A design review of a minibinder against a Negativibacillus NUDIX hydrolase

The binder covers a surface of a NUDIX hydrolase from Negativibacillus made up of a highly charged helix and the loops around it. The helix displays glutamates, arginines and a tyrosine. A glutamate-rich loop borders it on one side, and a loop bearing a proline and a phenylalanine lies on another.

The target sequence, possibly one domain of the enzyme, is: MLRVRMVNEDTQNLPITFSVIVSQYQGKWVLCQHKQRATWEVPGGHIEPGETPEEAARRELYEESGAKEYDLREIGVYGVKRDEQEDFGMLYFAQIHSFDTLPRDFEMKRVELFDTLPENMTYPQIQPYLVKMVQQAEPAPSSPTAQGRAVGHKNKVFCS

The starting binder, 63 residues long, is: SQRERMMRYYLRRGRIALEEAKHNLSEEAKKRIRKFIYRFKRFFPDNPEVQELIAELEELLAQ

A model of the two together, with the target as the first chain:
């Protein structure tokens, strides 16, 4: 049985082995597709020897999406449990502002923008949950009212 | 730029992989070396420092 969760306990000694970057560009989700698959997934991958989770996140985001300018924020550690084995990853959110032009003939990944997550996700029991966790942590960019968001009225609050 | 920062990152890691492979050219080390050559050729093919490191990595694999 597969389960996914955000880790709320101490993560100091957990073996974090992958980084996943839920990414947006102009309010749309950024997903990638391997040439040999018909399914879509969030940018990410395994942490390589000598990398931190953030270094792996920046590398995977660049390699898989071509993101050029972006803001990156750590959301937290998540766990994926299969039977009695749990693996841990670091979840990031990236607000992408621009993309680099990358050669497309080397790797067979495709990158597309989605208003809503497609049904044919590579990890359908994992990554929609992670997107939800990011949405709860990163409210939509809509107003200059971080304090004013609590009052719920855009026409009343200015952050000046 | 982010491209420049990423190039510097790959160069740093590629040089570490080169030095480690010089001490022990295992199958794992060869796989890492081939991966760096692929990344350099894909993302930074025209940079002279990258071209020099590719040549060093390829020479090591040819031994």
């Amino acid at each position: 049985m597969l389960r996914v969760r955000m880790v709320n306990e101490d993560t100091q000694n957990l073996p974090i082995t992958f980084s996943v970057i839920v990414s947006q560009y102009q309010g749309k989700w950024v997903l990638c597709q391997h040439k040999q698959r018909a399914t879509w997934e969030v940018p990410g991958g395994h942490i390589e020897p000598g990398e931190t989770p953030e270094e792996a996140a920046r590398r995977e985001l660049y390699e898989e999406s071509g993101a050029k300018e972006y803001d990156l924020r750590e959301i937290g550690v998540y766990g994926v449990k299969r039977d009695e084995q749990e693996d841990f990853g670091m979840l990031y959110f990236a607000q992408i502002h621009s993309f680099d032009t990358l050669p497309r003939d080397f790797e067979m990944k495709r990158v597309e923008l989605f208003d809503t997550l497609p049904e044919n996700m590579t990890y359908p029991q994992i990554q929609p949950y992670l997107v939800k966790m990011v949405q709860q942590a990163e409210p939509a960019p809509s107003s200059p009212t971080a304090q004013g968001r609590a009052v719920g009225h855009k026409n009343k609050v200015f952050c000046s | 730029s982010q491209r420049e920062r990423m190039m510097r990152y790959y160069l740093r890691r590629g040089r570490i992989a080169l030095e480690e492979a010089k001490h022990n050219l295992s199958e794992e080390a060869k796989k890492r070396i081939r991966k760096f050559i692929y990344r350099f050729k894909r993302f930074f093919p025209d940079n002279p420092e990258v071209q020099e490191l590719i040549a060093e990595l390829e020479e090591l694999l040819a031994q």

Every structure here is a prediction, and effects on binding are estimated from those models rather than measured.

Initially, the binder's first helix runs along target Glu55, Arg58, Arg59, Tyr62 and Glu63, while its second reaches target Glu48 and Phe106. Each step mutates the best design so far and is compared with it. Only mutations described as kept carry forward.

The first step, p.Gln2Asp, is predicted to weaken binding. At the start of the binder's first helix, Gln2 rests on target Lys68 and Tyr70 and hydrogen-bonds to the latter. Aspartate retains only the Lys68 contact, and binder Arg13 loses its salt bridge to target Glu51. A negative charge may be unwelcome so near target Glu69.

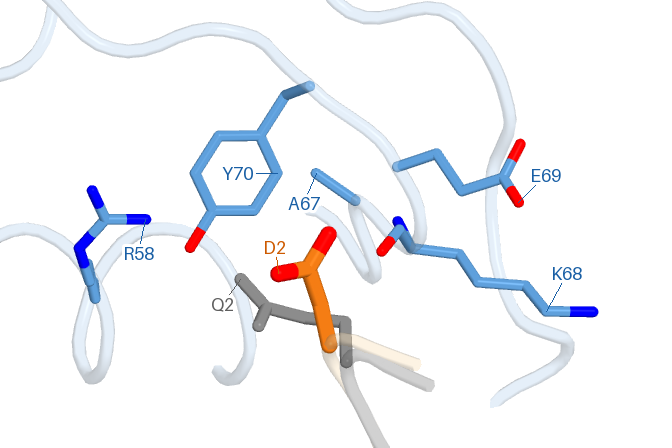
The p.Gln2Asp site near target Lys68, Glu69 and Tyr70, with the old side chain gray, the new one orange and target residues blue. The close-ups each come from a single predicted structure, whose polar contacts are dashed; the description keeps to bonds found in a majority of the models.

With p.Arg12Asn + p.Arg13Trp + p.Lys35Tyr, the design is far less likely to bind, by the model. Binder Arg12 had paired with target Glu55, Arg13 with Glu48 and Glu51, and second-helix Lys35 with Glu48. The variant cannot be placed reliably. Stripping positive charge from this acidic patch is a plausible cause, though the individual effects cannot be separated.

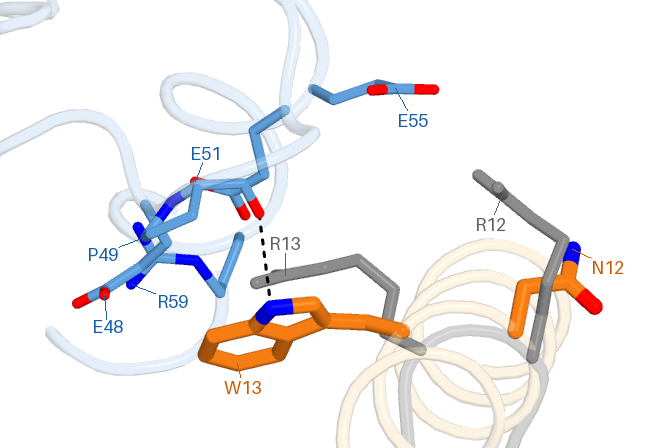
Mutations p.Arg13Trp and p.Arg12Asn beside target Glu48, Pro49, Glu51 and Glu55.

Next, p.Arg42Ala scores above the starting design and is kept. In the binder's second helix, Arg42 lay against target Phe106, whereas alanine touches both Phe106 and Pro103. Its neighbors gain too: binder Tyr38 hydrogen-bonds to the backbone of target Asp105, Arg39 meets Phe106, and Phe43 meets Pro103. The small methyl group probably lets the helix settle closer to this nonpolar loop.

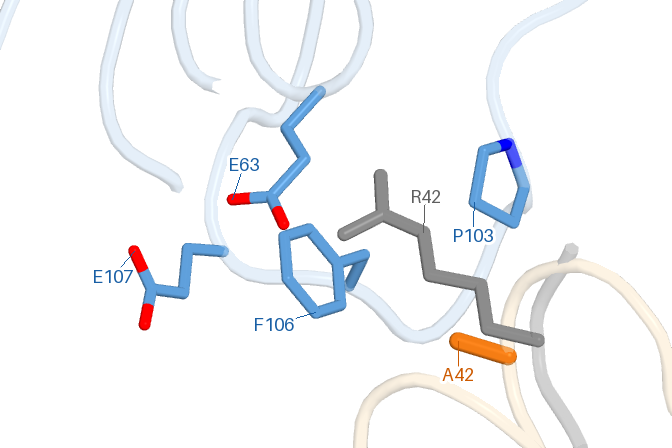
The p.Arg42Ala mutation with target Pro103 and Phe106.

For p.Met6Val, the prediction is much weaker binding. Binder Met6 stretches from the first helix across target Arg58, Arg59 and Tyr62, but valine reaches only Tyr62. New hydrogen bonds from binder Gln2 do not compensate. A long, flexible side chain seems better able to cover the arginines' hydrocarbon stems than a short, branched one.

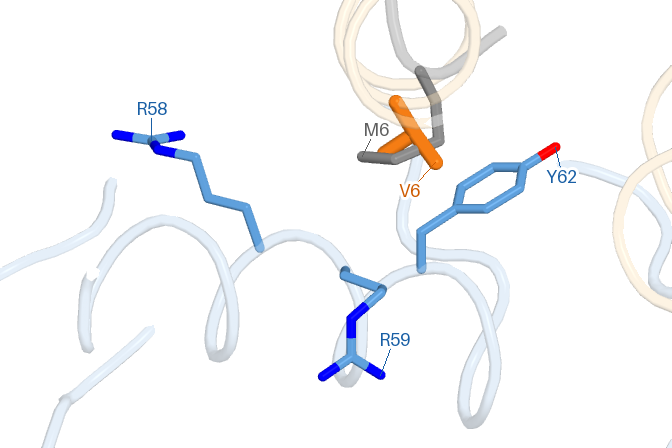
The p.Met6Val mutation against target Arg58, Arg59 and Tyr62.

The step p.Tyr38Val scores about level with the best design so far. Valine gives up the second helix's hydrogen bond to the target Asp105 backbone while still lying against Phe106. That bond appears to be dispensable.

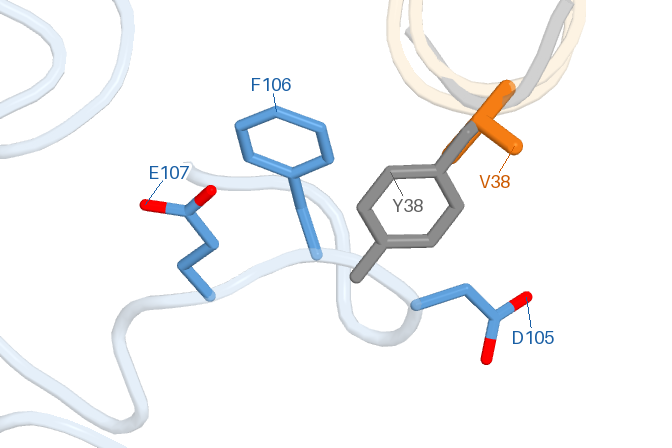
The p.Tyr38Val site beside target Asp105, Phe106 and Glu107.

Combining p.Arg3Glu + p.Tyr10Pro + p.Phe44Ile makes binding far less likely, by the model, and yields no dependable complex. Binder Arg3 had hydrogen-bonded to target Tyr62, and Phe44, in the loop after the second helix, had leaned on the same ring. Binder Tyr10 had covered target Arg59 and hydrogen-bonded to Glu63. Proline could disrupt the first helix, but any of these mutations may contribute.

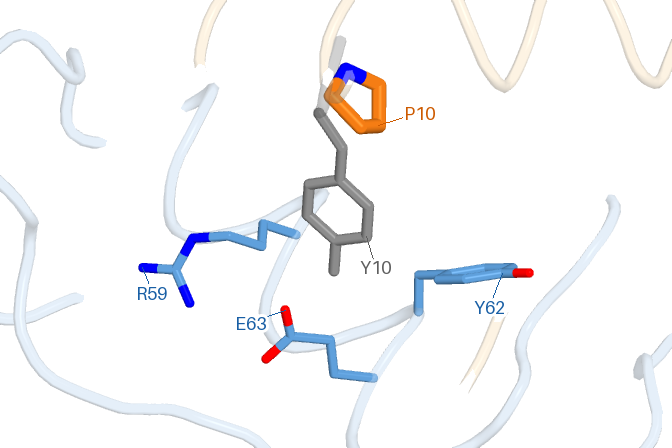
The p.Tyr10Pro mutation near target Arg59, Tyr62 and Glu63, with the variant laid onto the earlier design's pose.

On its own, p.Tyr10Arg scores below the best design so far. The arginine replaces tyrosine's hydrogen bond with salt bridges to target Glu48 and Glu63, but puts positive charge beside target Arg59. Binder Lys35 and Arg39 lose their pairing with Glu48, and Arg12 its pairing with Glu55. The added charge apparently competes within an existing network, where a neutral ring fits more easily.

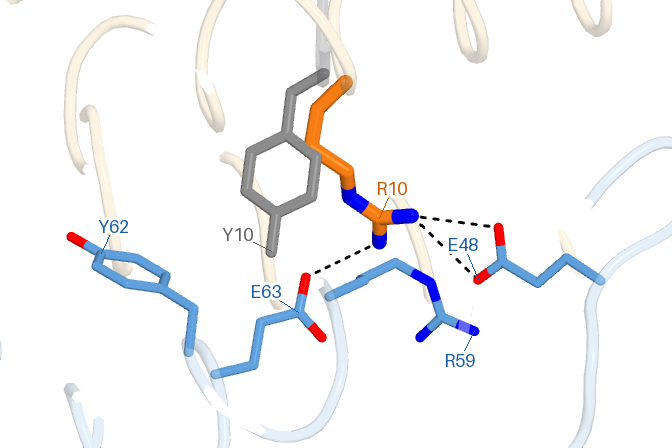
The p.Tyr10Arg mutation among target Glu48, Arg59, Tyr62 and Glu63.

The combination p.Gln2Glu + p.Met6Glu + p.Phe43Leu is predicted to weaken binding sharply, leaving the binder's position unresolved. It puts acids at the first helix's contacts with target Lys68 and Arg58. It also removes binder Phe43, which spans target Tyr62, Glu63, Pro103 and Phe106. Lost nonpolar coverage is a reasonable explanation, with no single mutation implicated.

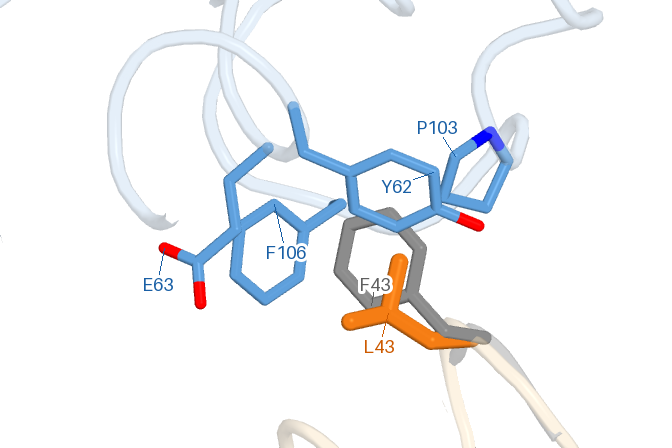
The p.Phe43Leu mutation near target Tyr62, Glu63, Pro103 and Phe106, with the variant superimposed on the earlier design's pose.

After p.Arg12Gln + p.Arg39Pro + p.Ala42Gly, the design scores far below the best so far, and no trustworthy placement emerges. Gone are the charges that paired binder Arg12 with target Glu55 and binder Arg39 with Glu48 and Glu63, along with the methyl facing Pro103. Proline and glycine may also destabilize the second helix.

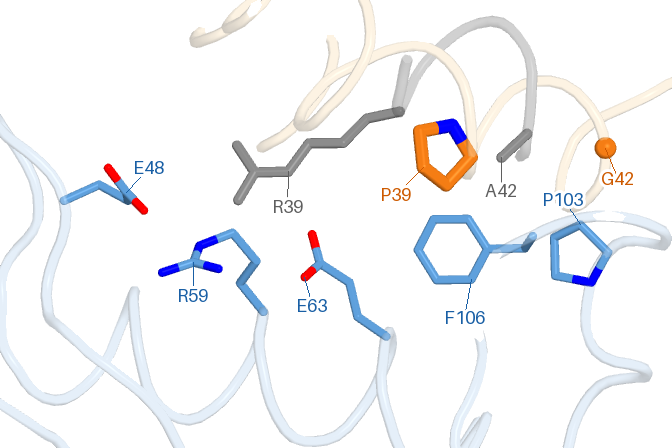
Mutations p.Arg39Pro and p.Ala42Gly with target Glu48, Glu63, Pro103 and Phe106.

The model rates p.Phe44Leu less likely to bind. From the binder's loop, phenylalanine reaches target Tyr62, while leucine makes no lasting contact. Binder Ala42 also slips off target Pro103. The larger ring seems to help seat this end of the second helix.

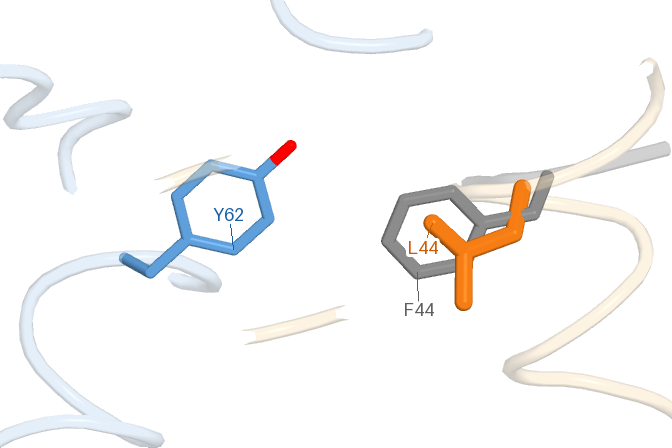
The p.Phe44Leu mutation next to target Tyr62.

Back in the first helix, p.Tyr9Arg is predicted to weaken binding. Binder Tyr9 hydrogen-bonds to target Glu51 and lies over Glu55 and Arg59. Arginine merely grazes Glu55, and binder Phe44 leaves target Tyr62. Despite the nearby acids, a flat ring with a hydroxyl appears to suit this mixed-charge surface better.

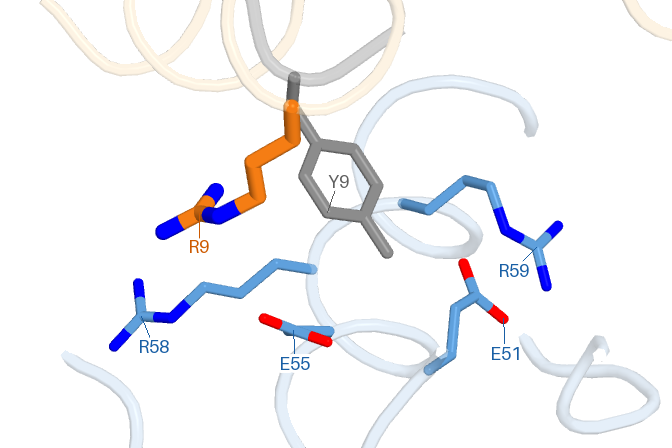
The p.Tyr9Arg mutation near target Glu51, Glu55 and Arg59.

With p.Tyr10Leu + p.Arg39Trp + p.Phe44Tyr, binding is much less likely, by the model, which finds no convincing arrangement. Binder Tyr10 and Arg39 had both supplied polar partners for target Glu63, and Phe44 had rested on Tyr62. Leaving that glutamate against nonpolar groups could be costly, although this step does not isolate the effect.

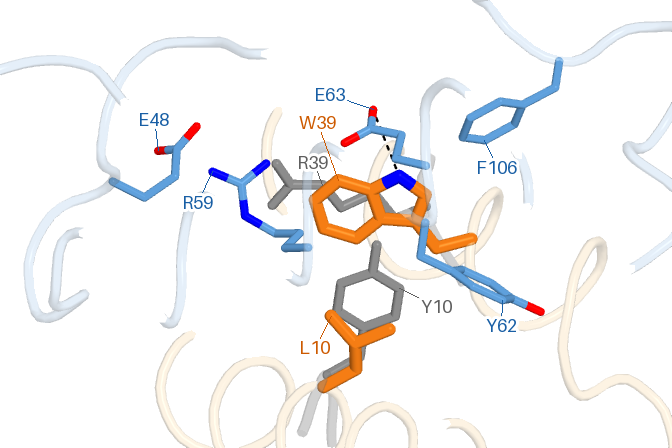
Mutations p.Arg39Trp and p.Tyr10Leu with target Glu48, Arg59, Glu63 and Phe106.

The single mutation p.Arg39Asn scores far below the best design so far. From the second helix, arginine links target Glu48 and Glu63 and lies against Phe106. Asparagine only brushes Glu63 and Phe106, and binder Phe44 loses target Tyr62. Arginine's reach and charge seem to outweigh any repulsion from nearby target Arg59.

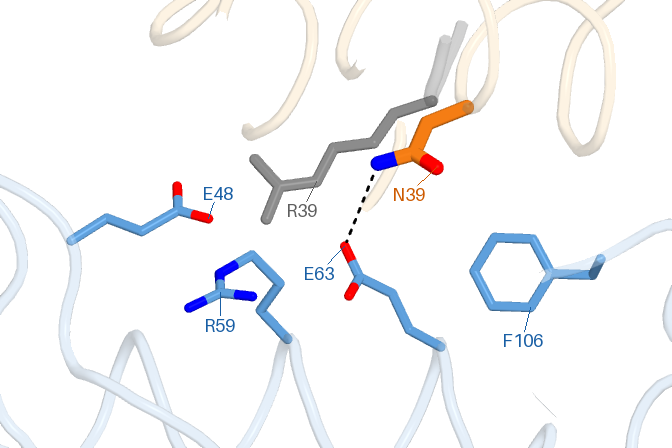
The p.Arg39Asn mutation among target Glu48, Arg59, Glu63 and Phe106.

A large drop in binding is predicted for p.Gln2Glu + p.Met6Asp + p.Tyr9His. Binder Glu2 gains a salt bridge to target Arg58, and His9 preserves the hydrogen bond to Glu51 but no longer covers Arg59. Binder Asp6 scarcely meets target Arg58 and Tyr62. Lost methionine packing would fit the earlier valine result, though the other mutations may share responsibility.

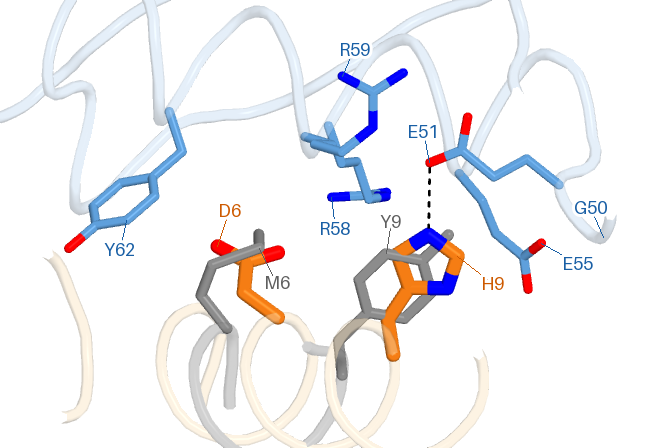
Mutations p.Tyr9His and p.Met6Asp along target Glu51, Glu55, Arg58, Arg59 and Tyr62.

The mutation p.Tyr38Asn leaves predicted binding essentially unchanged. Asparagine lacks tyrosine's hydrogen bond to the target Asp105 backbone and makes only glancing contact with Phe106. Together with the valine result, this suggests that binder position 38 needs no aromatic ring.

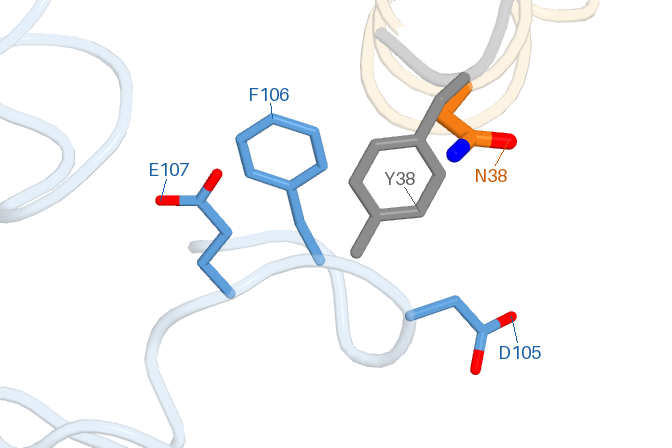
The p.Tyr38Asn site beside target Asp105, Phe106 and Glu107.

The step p.Gln2Gly is predicted to strengthen binding and is kept. Glutamine's contacts with target Lys68 and Tyr70 give way to a hydrogen bond from the binder backbone to Glu69, and binder Arg3 now rests on target Asp100. Removing the side chain may let the helix tip fit more closely. Since glycine also lets go of Tyr70, that loss alone is unlikely to explain the aspartate result.

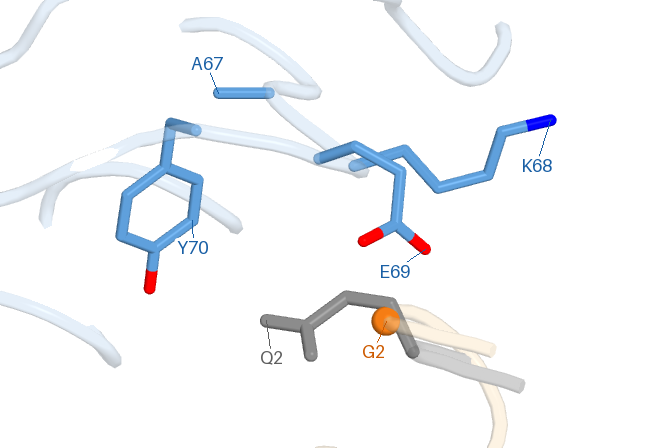
The p.Gln2Gly mutation near target Lys68, Glu69 and Tyr70.

On this new background, p.Arg5Lys + p.Met6Val + p.Phe40Leu scores far lower. Binder Arg5 had formed a salt bridge with target Glu69, whereas lysine sits against the like-charged Arg58. Binder Val6 again misses target Arg59, and neither residue at binder position 40 holds a target contact. Valine was already costly alone, making it a likely contributor.

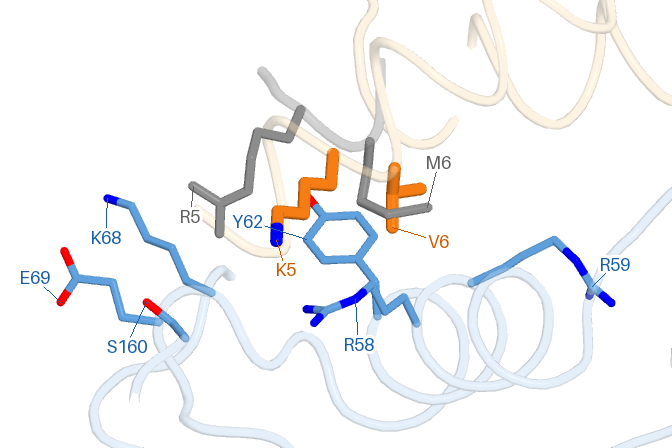
Mutations p.Met6Val and p.Arg5Lys with target Arg58, Arg59, Tyr62 and Glu69.

In the second helix, p.Lys35Met + p.Tyr38Arg + p.Phe40Leu makes the design more likely to bind, by the model, and all three are kept. Binder Arg38 stays on target Phe106 and trades the Asp105 backbone hydrogen bond for a salt bridge to Glu107. Binder Met35 gives up lysine's pairing with target Glu48, and Leu40 remains off the interface. The new salt bridge is a plausible source of the gain, but no variant tests it alone.

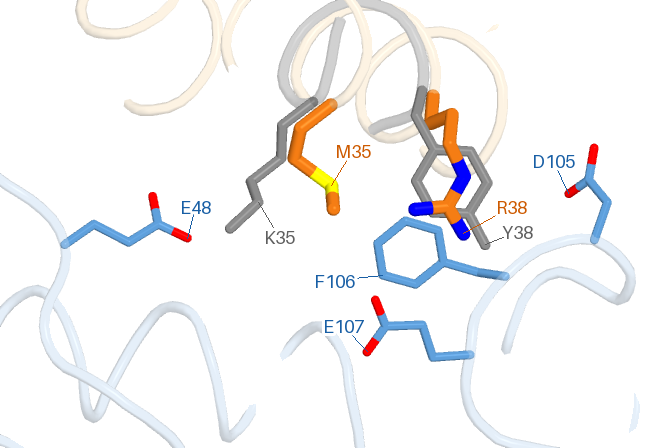
Mutations p.Tyr38Arg and p.Lys35Met with target Glu48, Asp105, Phe106 and Glu107.

The set p.Arg3Ile + p.Arg12Asn + p.Arg38Glu is predicted to weaken binding greatly. These binder arginines had paired with target Asp100, Glu55 and Glu107, respectively. Binder Ile3 touches target Lys68 and Asp100 but loses the hydrogen bond to Tyr62, Asn12 makes no steady contact, and Glu38 retains only Phe106. The combined loss of charge pairing probably explains the drop.

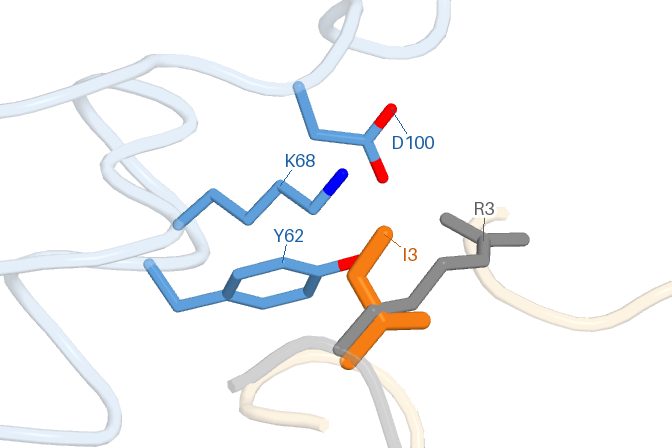
The p.Arg3Ile mutation near target Tyr62, Lys68 and Asp100.

The best design overall carries p.Gln2Gly + p.Lys35Met + p.Tyr38Arg + p.Phe40Leu + p.Arg42Ala. It scores far above the starting binder, and its interface is modelled with confidence.

Its sequence is: SGRERMMRYYLRRGRIALEEAKHNLSEEAKKRIRMFIRRLKAFFPDNPEVQELIAELEELLAQ

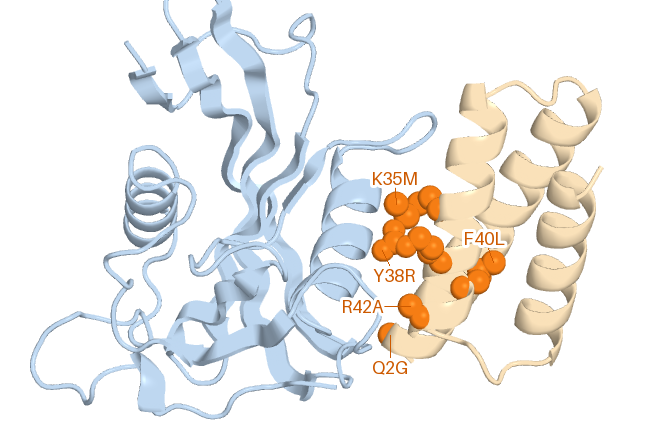
The whole final complex, with the target pale blue, the binder pale orange and side chains that differ from the start as orange spheres.

The predictions favor a binder that covers the target's central helix with long nonpolar or aromatic side chains. Binder Met6 lies across target Arg58, Arg59 and Tyr62, while Tyr9 and Tyr10 combine packing with hydrogen bonds to target Glu51 and Glu63. Binder Phe44 rests on target Tyr62, and Phe43 bridges that ring to Pro103 and Phe106. Small residues are favored nearby, with alanine at binder position 42 and glycine at position 2.

Around this core, the models favor arginines that reach the target's acids. The clearest case is binder Arg39, between target Glu48 and Glu63. Binder Arg3, Arg12, Arg13 and Arg38 pair with further acids, though their support comes from combined mutations, and position 38 tolerates small neutral residues. The predictions argue against shortening binder residues 6, 39 or 44, replacing tyrosine 9 or 10 with arginine, or placing aspartate at position 2. Proline within either contact helix is also best avoided, although it was tested only alongside other mutations.